The binder, a nanobody, covers a largely helical surface of a DUF5615 domain-containing protein from Clostridia, where exposed methionine, leucine and valine side chains lie among charged residues and beside a loop.

Target sequence: MNFVADESVDRDIVIAIRSSGHMVTYVAEMEPGITDEVVLNLANKLQAVLITSDKDFGEIVFRQGRVAAGVVLVRLMALSQETKARLVAGELNKHLDELRGAFSVITRNRLRIRKMR

Starting binder sequence: QVQLVESGGGLVQAGGSLRLSCAASGASISDLFMTWFRQAPGKEREFVAAVSWSGGRTTYLPSVKGRFTISRDNAKNTVYLQMSSLKPEDTAVYYCGGLLFDRSRNRVIGDYWGQGTQVTVSS

A model of the two together, with the target as the first chain:
């Protein structure tokens, strides 16, 4: 599956998703000063699911239908980088068929999914 | 006005190689986020490869990784897709795409596609 991750997503998470056999375009590896608008254009050009840890950005993007392929919001706190990375990769792989066109929230113990309207 | 023109498609036997070209005009490829997509008959358009504006980061569809290489030639303002170890399932129309980035405004100011080039891999 194709993903775009904004700068709010930890690098170890991106590495783990790639190691699972997915494509990730990671904004932090690109030119400095890339704005949220550019991230949205990249996600739609690539037909990619947006991954973000920014709750307000993720919710606005989903509510406004700005990314057709869907949004994944990562809300993980008080975990090691290794544990966060394993949890995110595990939850995405478990629910891969459900991510497109959905708003998915990954918390410590589960993934919650809401379909785009 | 920006234009993207693909070339280099054709008929090739399985195990063979082709190099697709995407010549850009009206903008420098250093300002374009360049992509390759493909579409087989009766299938959805599928991402194949991308290269960042800086050229330092590439992304590939897992089934083509290790067989296909995206590259740039700034002097010719052209992006290539070198395809090797071709399989019948690689048969598709290949489309070059580009997002034009305005660095002074931090904005995407254009979204472009080429006309496509047919690649046919026979067994």
């Amino acid at each position: 599956m194709n993903f775009v991750a904004d700068e709010s997503v930890d690098r170890d998470i991106v590495i783990a998703i790639r190691s699972s056999g997915h494509m990730v375009t990671y904004v932090a590896e690109m030119e400095p000063g890339i704005t949220d608008e550019v991230v949205l254009n990249l996600a739609n050009k690539l037909q990619a699911v947006l991954i973000t840890s920014d709750k307000d950005f993720g919710e606005i993007v989903f509510r406004q239908g700005r990314v057709a392929a869907g949004v994944v919001l990562v809300r993980l706190m008080a975990l090691s980088q290794e544990t966060k990375a394993r949890l995110v990769a595990g939850e995405l792989n478990k629910h891969l068929d459900e991510l497109r066109g959905a708003f998915s929230v990954i918390t410590r113990n589960r993934l919650r999914i809401r379909k785009m309207r | 006005q920006v234009q993207l023109v693909e070339s280099g498609g054709g008929l090739v036997q399985a195990g063979g190689s082709l190099r697709l070209s995407c010549a850009a005009s009206g903008a420098s490829i250093s300002d374009l986020f360049m992509t390759w997509f493909r579409q087989a008959p009766g299938k959805e358009r599928e991402f194949v490869a991308a290269v960042s504006w800086s050229g330092g980061r590439t992304t590939y569809l897992p089934s083509v990784k290790g067989r296909f290489t995206i590259s740039r030639d700034n002097a010719k303002n052209t992006v290539y897709l070198q395809m090797s170890s071709l399989k019948p399932e690689d048969t598709a129309v290949y489309y070059c795409g580009g997002l034009l980035f305005d660095r002074s405004r931090n904005r995407v100011i254009g979204d472009y596609w080429g006309q496509g080039t047919q690649v046919t891999v026979s067994s």

Numbering is sequential along each chain, not an antibody scheme. Initially, binder F33, W53 and L99 cover the target's hydrophobic patch of M30, V38, L42 and L46, while binder R57 and D111 form salt bridges with target E29 and K45, respectively. All structures and outcomes here are computational predictions, untested by experiment. Every mutation is in the binder, and each mutant is compared with the baseline, the best design so far.

## Mutant 1

The mutations are N to W at position 106 and R to N at position 107, both in CDR3. N106 rests against target T35 and makes a backbone hydrogen bond with it, while R107 grazes target V38. The mutant ranks far worse, with no reliable binding mode. Tryptophan may be too bulky here, though neither mutation is isolated.

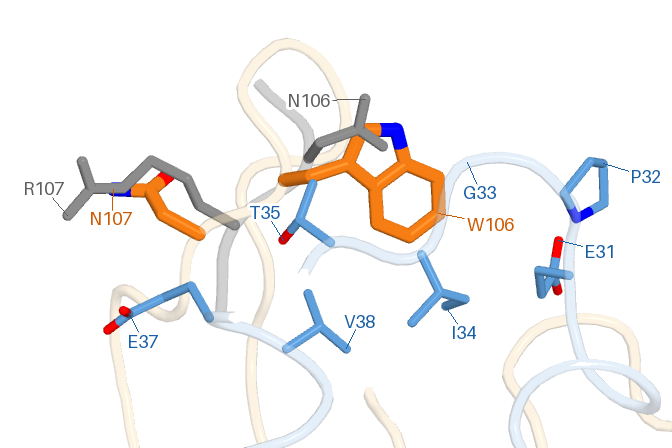
N to W at 106 and R to N at 107 near target T35 and V38, with old side chains gray, new ones orange and target residues blue. Dashes in these pictures mark polar contacts in a single prediction; the text goes by what most predictions agree on, which may be fewer bonds.

## Mutant 2

T to W at position 59 accompanies G to M at position 98. T59 lies against target M23, and G98 just reaches target K45. Together they are expected to hurt greatly, and the binder's placement becomes uncertain. Either enlargement could crowd the interface.

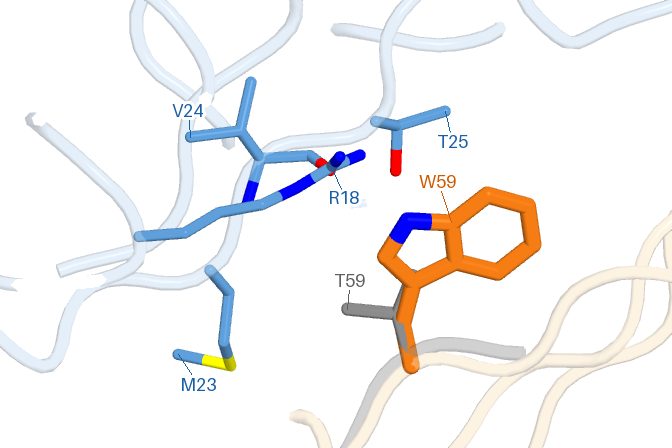
T to W at 59, overlaid on the baseline pose near target M23.

## Mutant 3

G to S at position 98 and L to W at position 99 alter neighbours: G98 brushes target K45, and L99 nestles against target N41, L42 and K45. Predicted binding diminishes sharply, and no convincing complex emerges. Tryptophan may overfill the leucine's space on this helix.

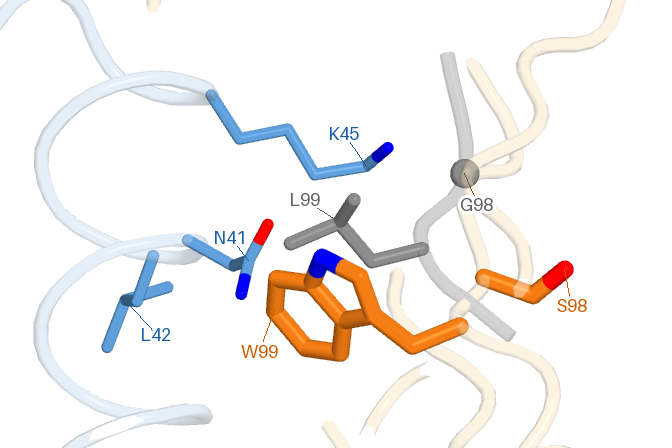
G to S at 98 and L to W at 99 beside target N41, L42 and K45.

## Mutant 4

F to H at position 33 joins S to D at position 54. F33, in CDR1, covers target M30, L42 and L46; S54, in CDR2, lightly contacts target E31. The pair ranks far worse and cannot be placed reliably. Histidine may be too polar for the patch, and aspartate may repel the glutamate.

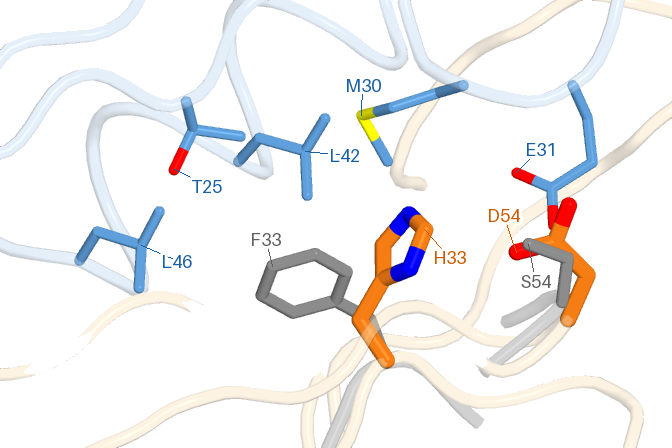
F to H at 33 and S to D at 54, overlaid near target M30, E31 and L42.

## Mutant 5

S to T at position 52 comes with L to R at position 99. S52 skims target M30, while L99 sits on target N41, L42 and K45. These changes are predicted to diminish binding greatly, leaving the pose unresolved. Arginine's charge probably suits this partly hydrophobic site poorly.

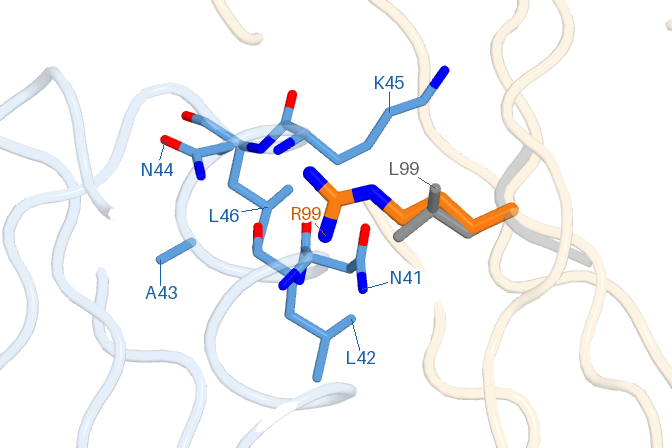
L to R at 99, overlaid near target N41, L42 and K45.

## Mutant 6

F to L at position 101 and N to G at position 106 replace residues touching target V38 and T35, respectively. The mutant ranks about the same and is not kept. L101 still meets V38, and G106 retains the backbone hydrogen bond without the packing, suggesting neither original side chain is essential. Binder R57 trades its salt bridge to target E29 for a hydrogen bond to that residue's backbone and moves away from target R18.

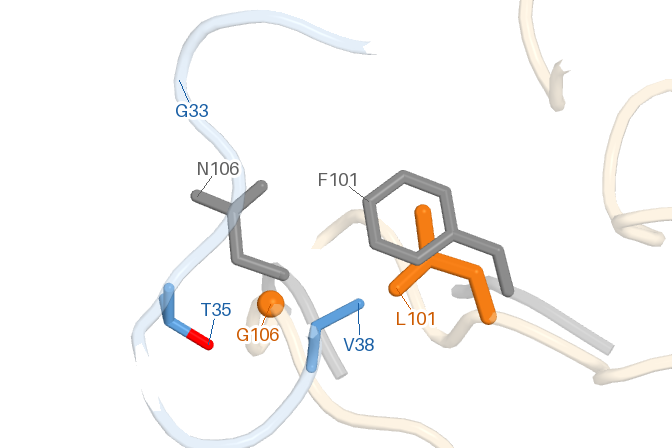
F to L at 101 and N to G at 106 near target T35 and V38.

## Mutant 7

T to E at position 35 is paired with S to T at position 52. Binder T35 has marginal contact with target K45 and L46, as S52 does with target M30. The ranking is far worse, and no dependable pose results. Burying glutamate beside a leucine may be costly, although threonine could contribute.

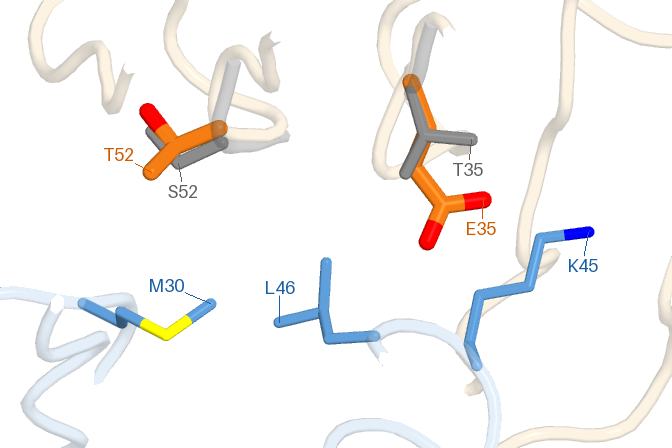
T to E at 35 and S to T at 52, overlaid near target M30, K45 and L46.

## Mutant 8

S to E at position 54 and N to L at position 106 change residues that graze target E31 and lean on target T35, respectively. The combination is expected to hurt. Binder E54 now approaches E31, a likely repulsion, while L106 keeps the backbone hydrogen bond but loses the packing.

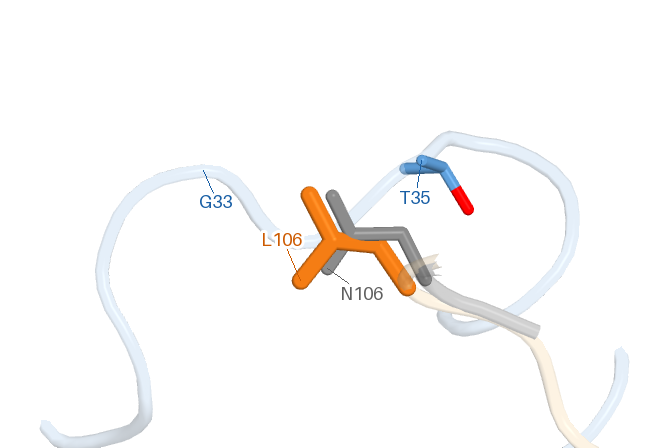
N to L at 106 beside target G33 and T35.

## Mutant 9

G to R at position 98 and D to L at position 111 both face target K45, which G98 brushes and D111 holds in a salt bridge. This mutant ranks far worse, without a trustworthy pose. Removing the lysine's acidic partner while adding positive charge nearby is plausibly unfavorable.

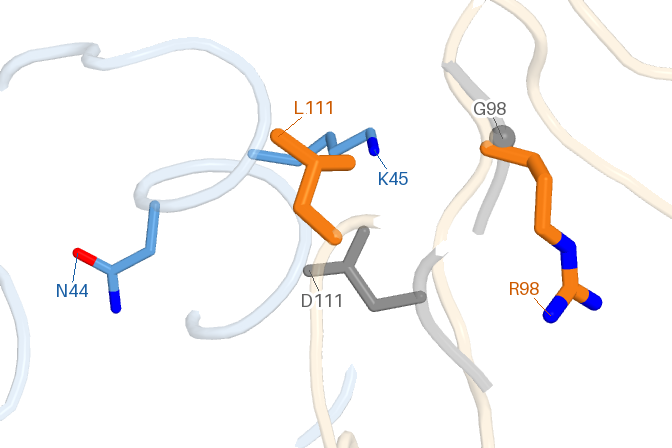
G to R at 98 and D to L at 111, overlaid near target N44 and K45.

## Mutant 10

F to V at position 101 and N to H at position 106 replace the side chains resting on target V38 and T35. The pair is predicted to boost binding and becomes the baseline. V101 and H106 preserve those contacts, including the backbone hydrogen bond. Elsewhere, binder S54 gains packing and a hydrogen bond with target E31, binder R57 leaves the like-charged target R18, and binder L99 loses its packing against target K45. The benefit may therefore be indirect.

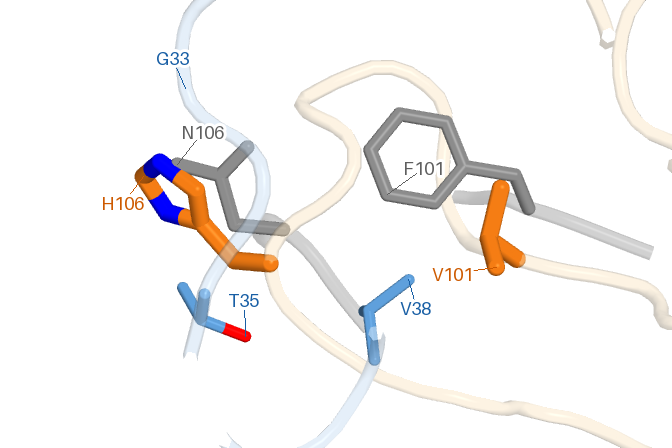
F to V at 101 and N to H at 106 near target T35 and V38.

## Mutant 11

CDR2 receives S to E at position 52 and W to Y at position 53. In the new baseline, both old residues hydrogen-bond to target E31, and W53 spans target M30, E31, I34 and V38. The result ranks far worse. The binder adopts a different pose, with E52 on target V38 and Y53 hardly reaching target N41. Charge repulsion and a smaller ring may undermine the original arrangement.

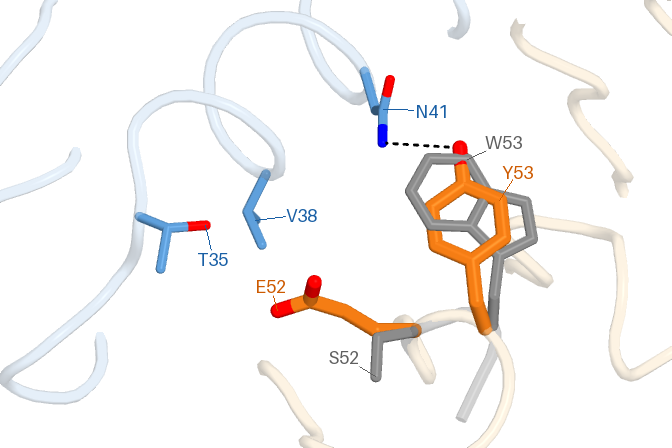
S to E at 52 and W to Y at 53 near target V38 and N41, with the old binder overlaid on the new pose.

## Mutant 12

G to A at position 97 accompanies H to T at position 106. G97 skims target K45, and H106 contacts target T35. The changes are expected to hurt substantially. T106 keeps the histidine's contacts, but binder F37 loses target L46 and Q47, and binder W53 loses target M30. These losses may outweigh new contacts, including a salt bridge from binder R105 to target E31.

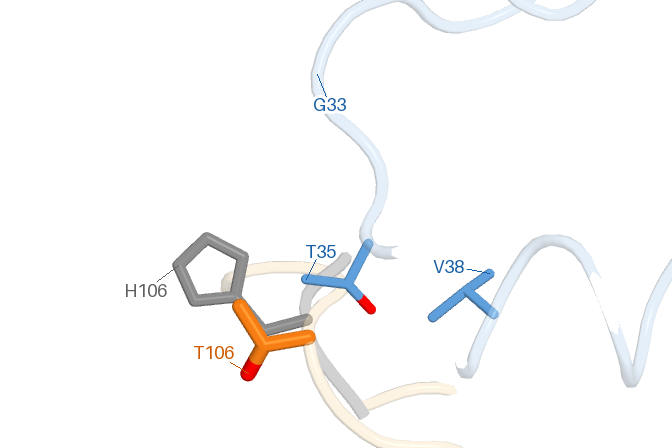
H to T at 106 near target G33, T35 and V38.

## Mutant 13

V to W at position 101 joins R to N at position 107. V101 lies on target V38, and R107 grazes target E37 and V38. The mutant ranks better, and both mutations are carried forward. W101 lies against target E31, G33 and I34, so broader coverage of this loop is a likely reason. N107 remains peripheral, binder L99 regains target K45, and binder H106 loses packing against target T35.

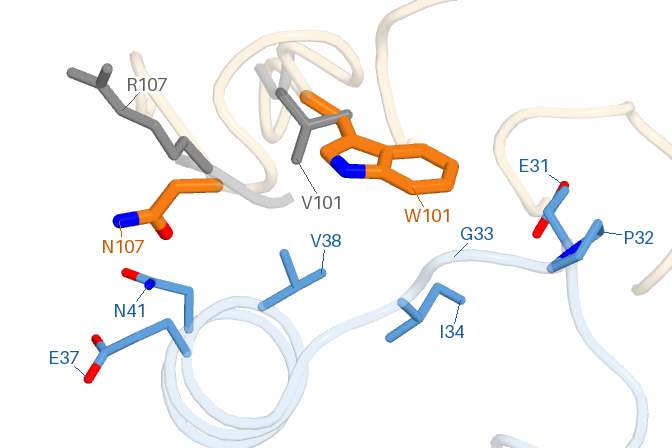
V to W at 101 and R to N at 107 near target E31, G33, I34 and V38.

## Mutant 14

S to R at position 52 and Y to G at position 112 replace hydrogen-bonding partners of target E31 and K45, respectively. Binding is predicted to diminish greatly, and the complex is poorly defined. Arginine may not fit the serine's space, and glycine may loosen the backbone hydrogen bond to K45.

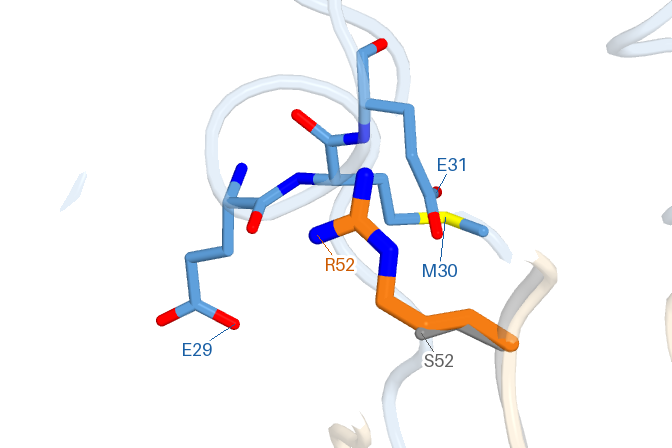
S to R at 52, overlaid near target E29, M30 and E31.

## Mutant 15

F to L at position 33 comes with G to R at position 98. F33 covers target M30, L42 and L46, while G98 borders target K45. The pair ranks far worse, with no settled placement. Leucine may underfill the patch, and arginine may crowd or repel the lysine.

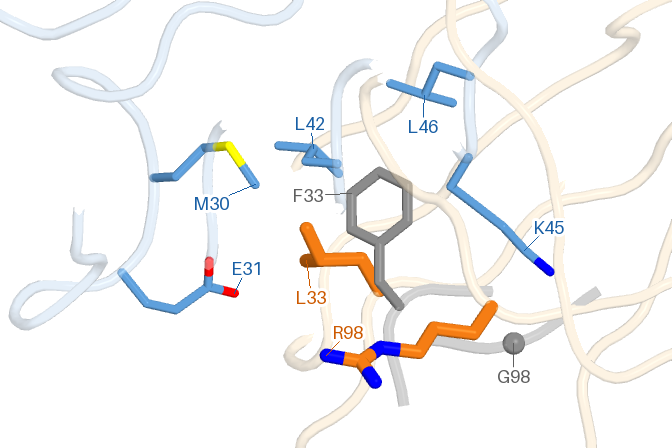
F to L at 33 and G to R at 98, overlaid near target M30, L42 and K45.

## Mutant 16

F to I at position 33 and S to Y at position 52 replace the ring on the hydrophobic patch and a hydrogen-bonding partner of target E31. They are expected to hurt severely, and no clear pose emerges. Branched isoleucine and bulky tyrosine could each spoil the fit.

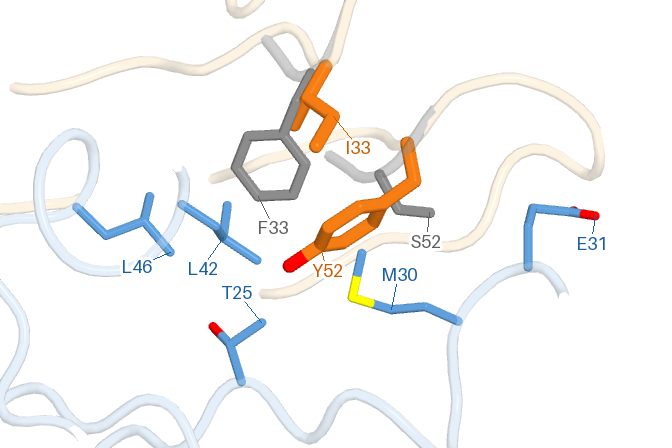
F to I at 33 and S to Y at 52 near target M30, E31 and L42.

## Mutant 17

S to L at position 54 is combined with L to F at position 99. S54 hydrogen-bonds to target E31, and L99 meets target N41, L42 and K45. The mutant ranks far worse, its orientation uncertain. Losing the serine hydroxyl or forcing a ring against the helix may be responsible.

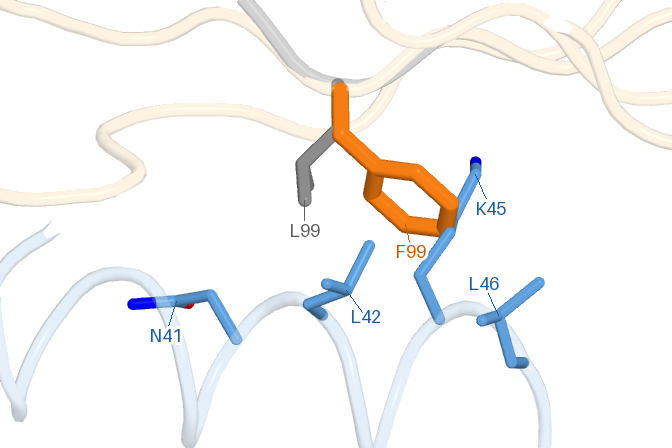
L to F at 99, overlaid near target N41, L42 and K45.

## Final design

Mutant 13 is the best overall, ranking far better than the start. It carries F to W at position 101, N to H at position 106 and R to N at position 107.

Final binder sequence: QVQLVESGGGLVQAGGSLRLSCAASGASISDLFMTWFRQAPGKEREFVAAVSWSGGRTTYLPSVKGRFTISRDNAKNTVYLQMSSLKPEDTAVYYCGGLLWDRSRHNVIGDYWGQGTQVTVSS

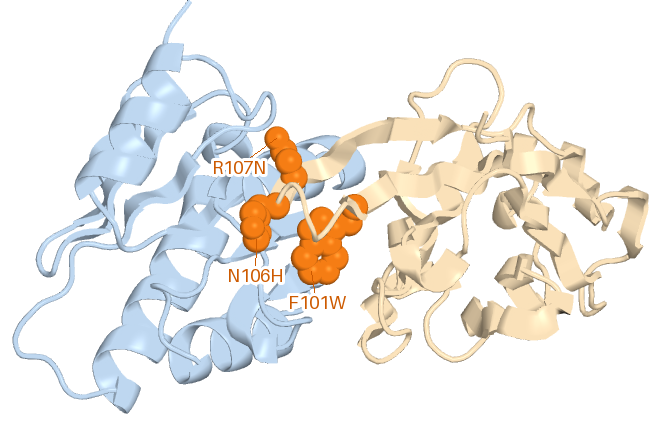
The final complex, with the target pale blue, the binder pale orange and side chains that differ from the start as orange spheres.

The predictions favor a hydrophobic centre, with aromatic binder residues at 33 and 53 and leucine at 99 covering target M30, V38, L42 and L46, supported by framework F37 and F47. Around it, they favor small hydrogen-bonding serines at binder 52 and 54 for target E31, and an acid at binder 111 for target K45. Against the target's loop, the preferred combination includes tryptophan at binder 101 and histidine at 106, retaining the backbone hydrogen bond to target T35.

Because mutations come in pairs, individual preferences remain inferences. With that caveat, the predictions favor avoiding acids near target E31, enlargement of binder positions 52 and 97 to 99, and charged or polar replacements in the hydrophobic centre.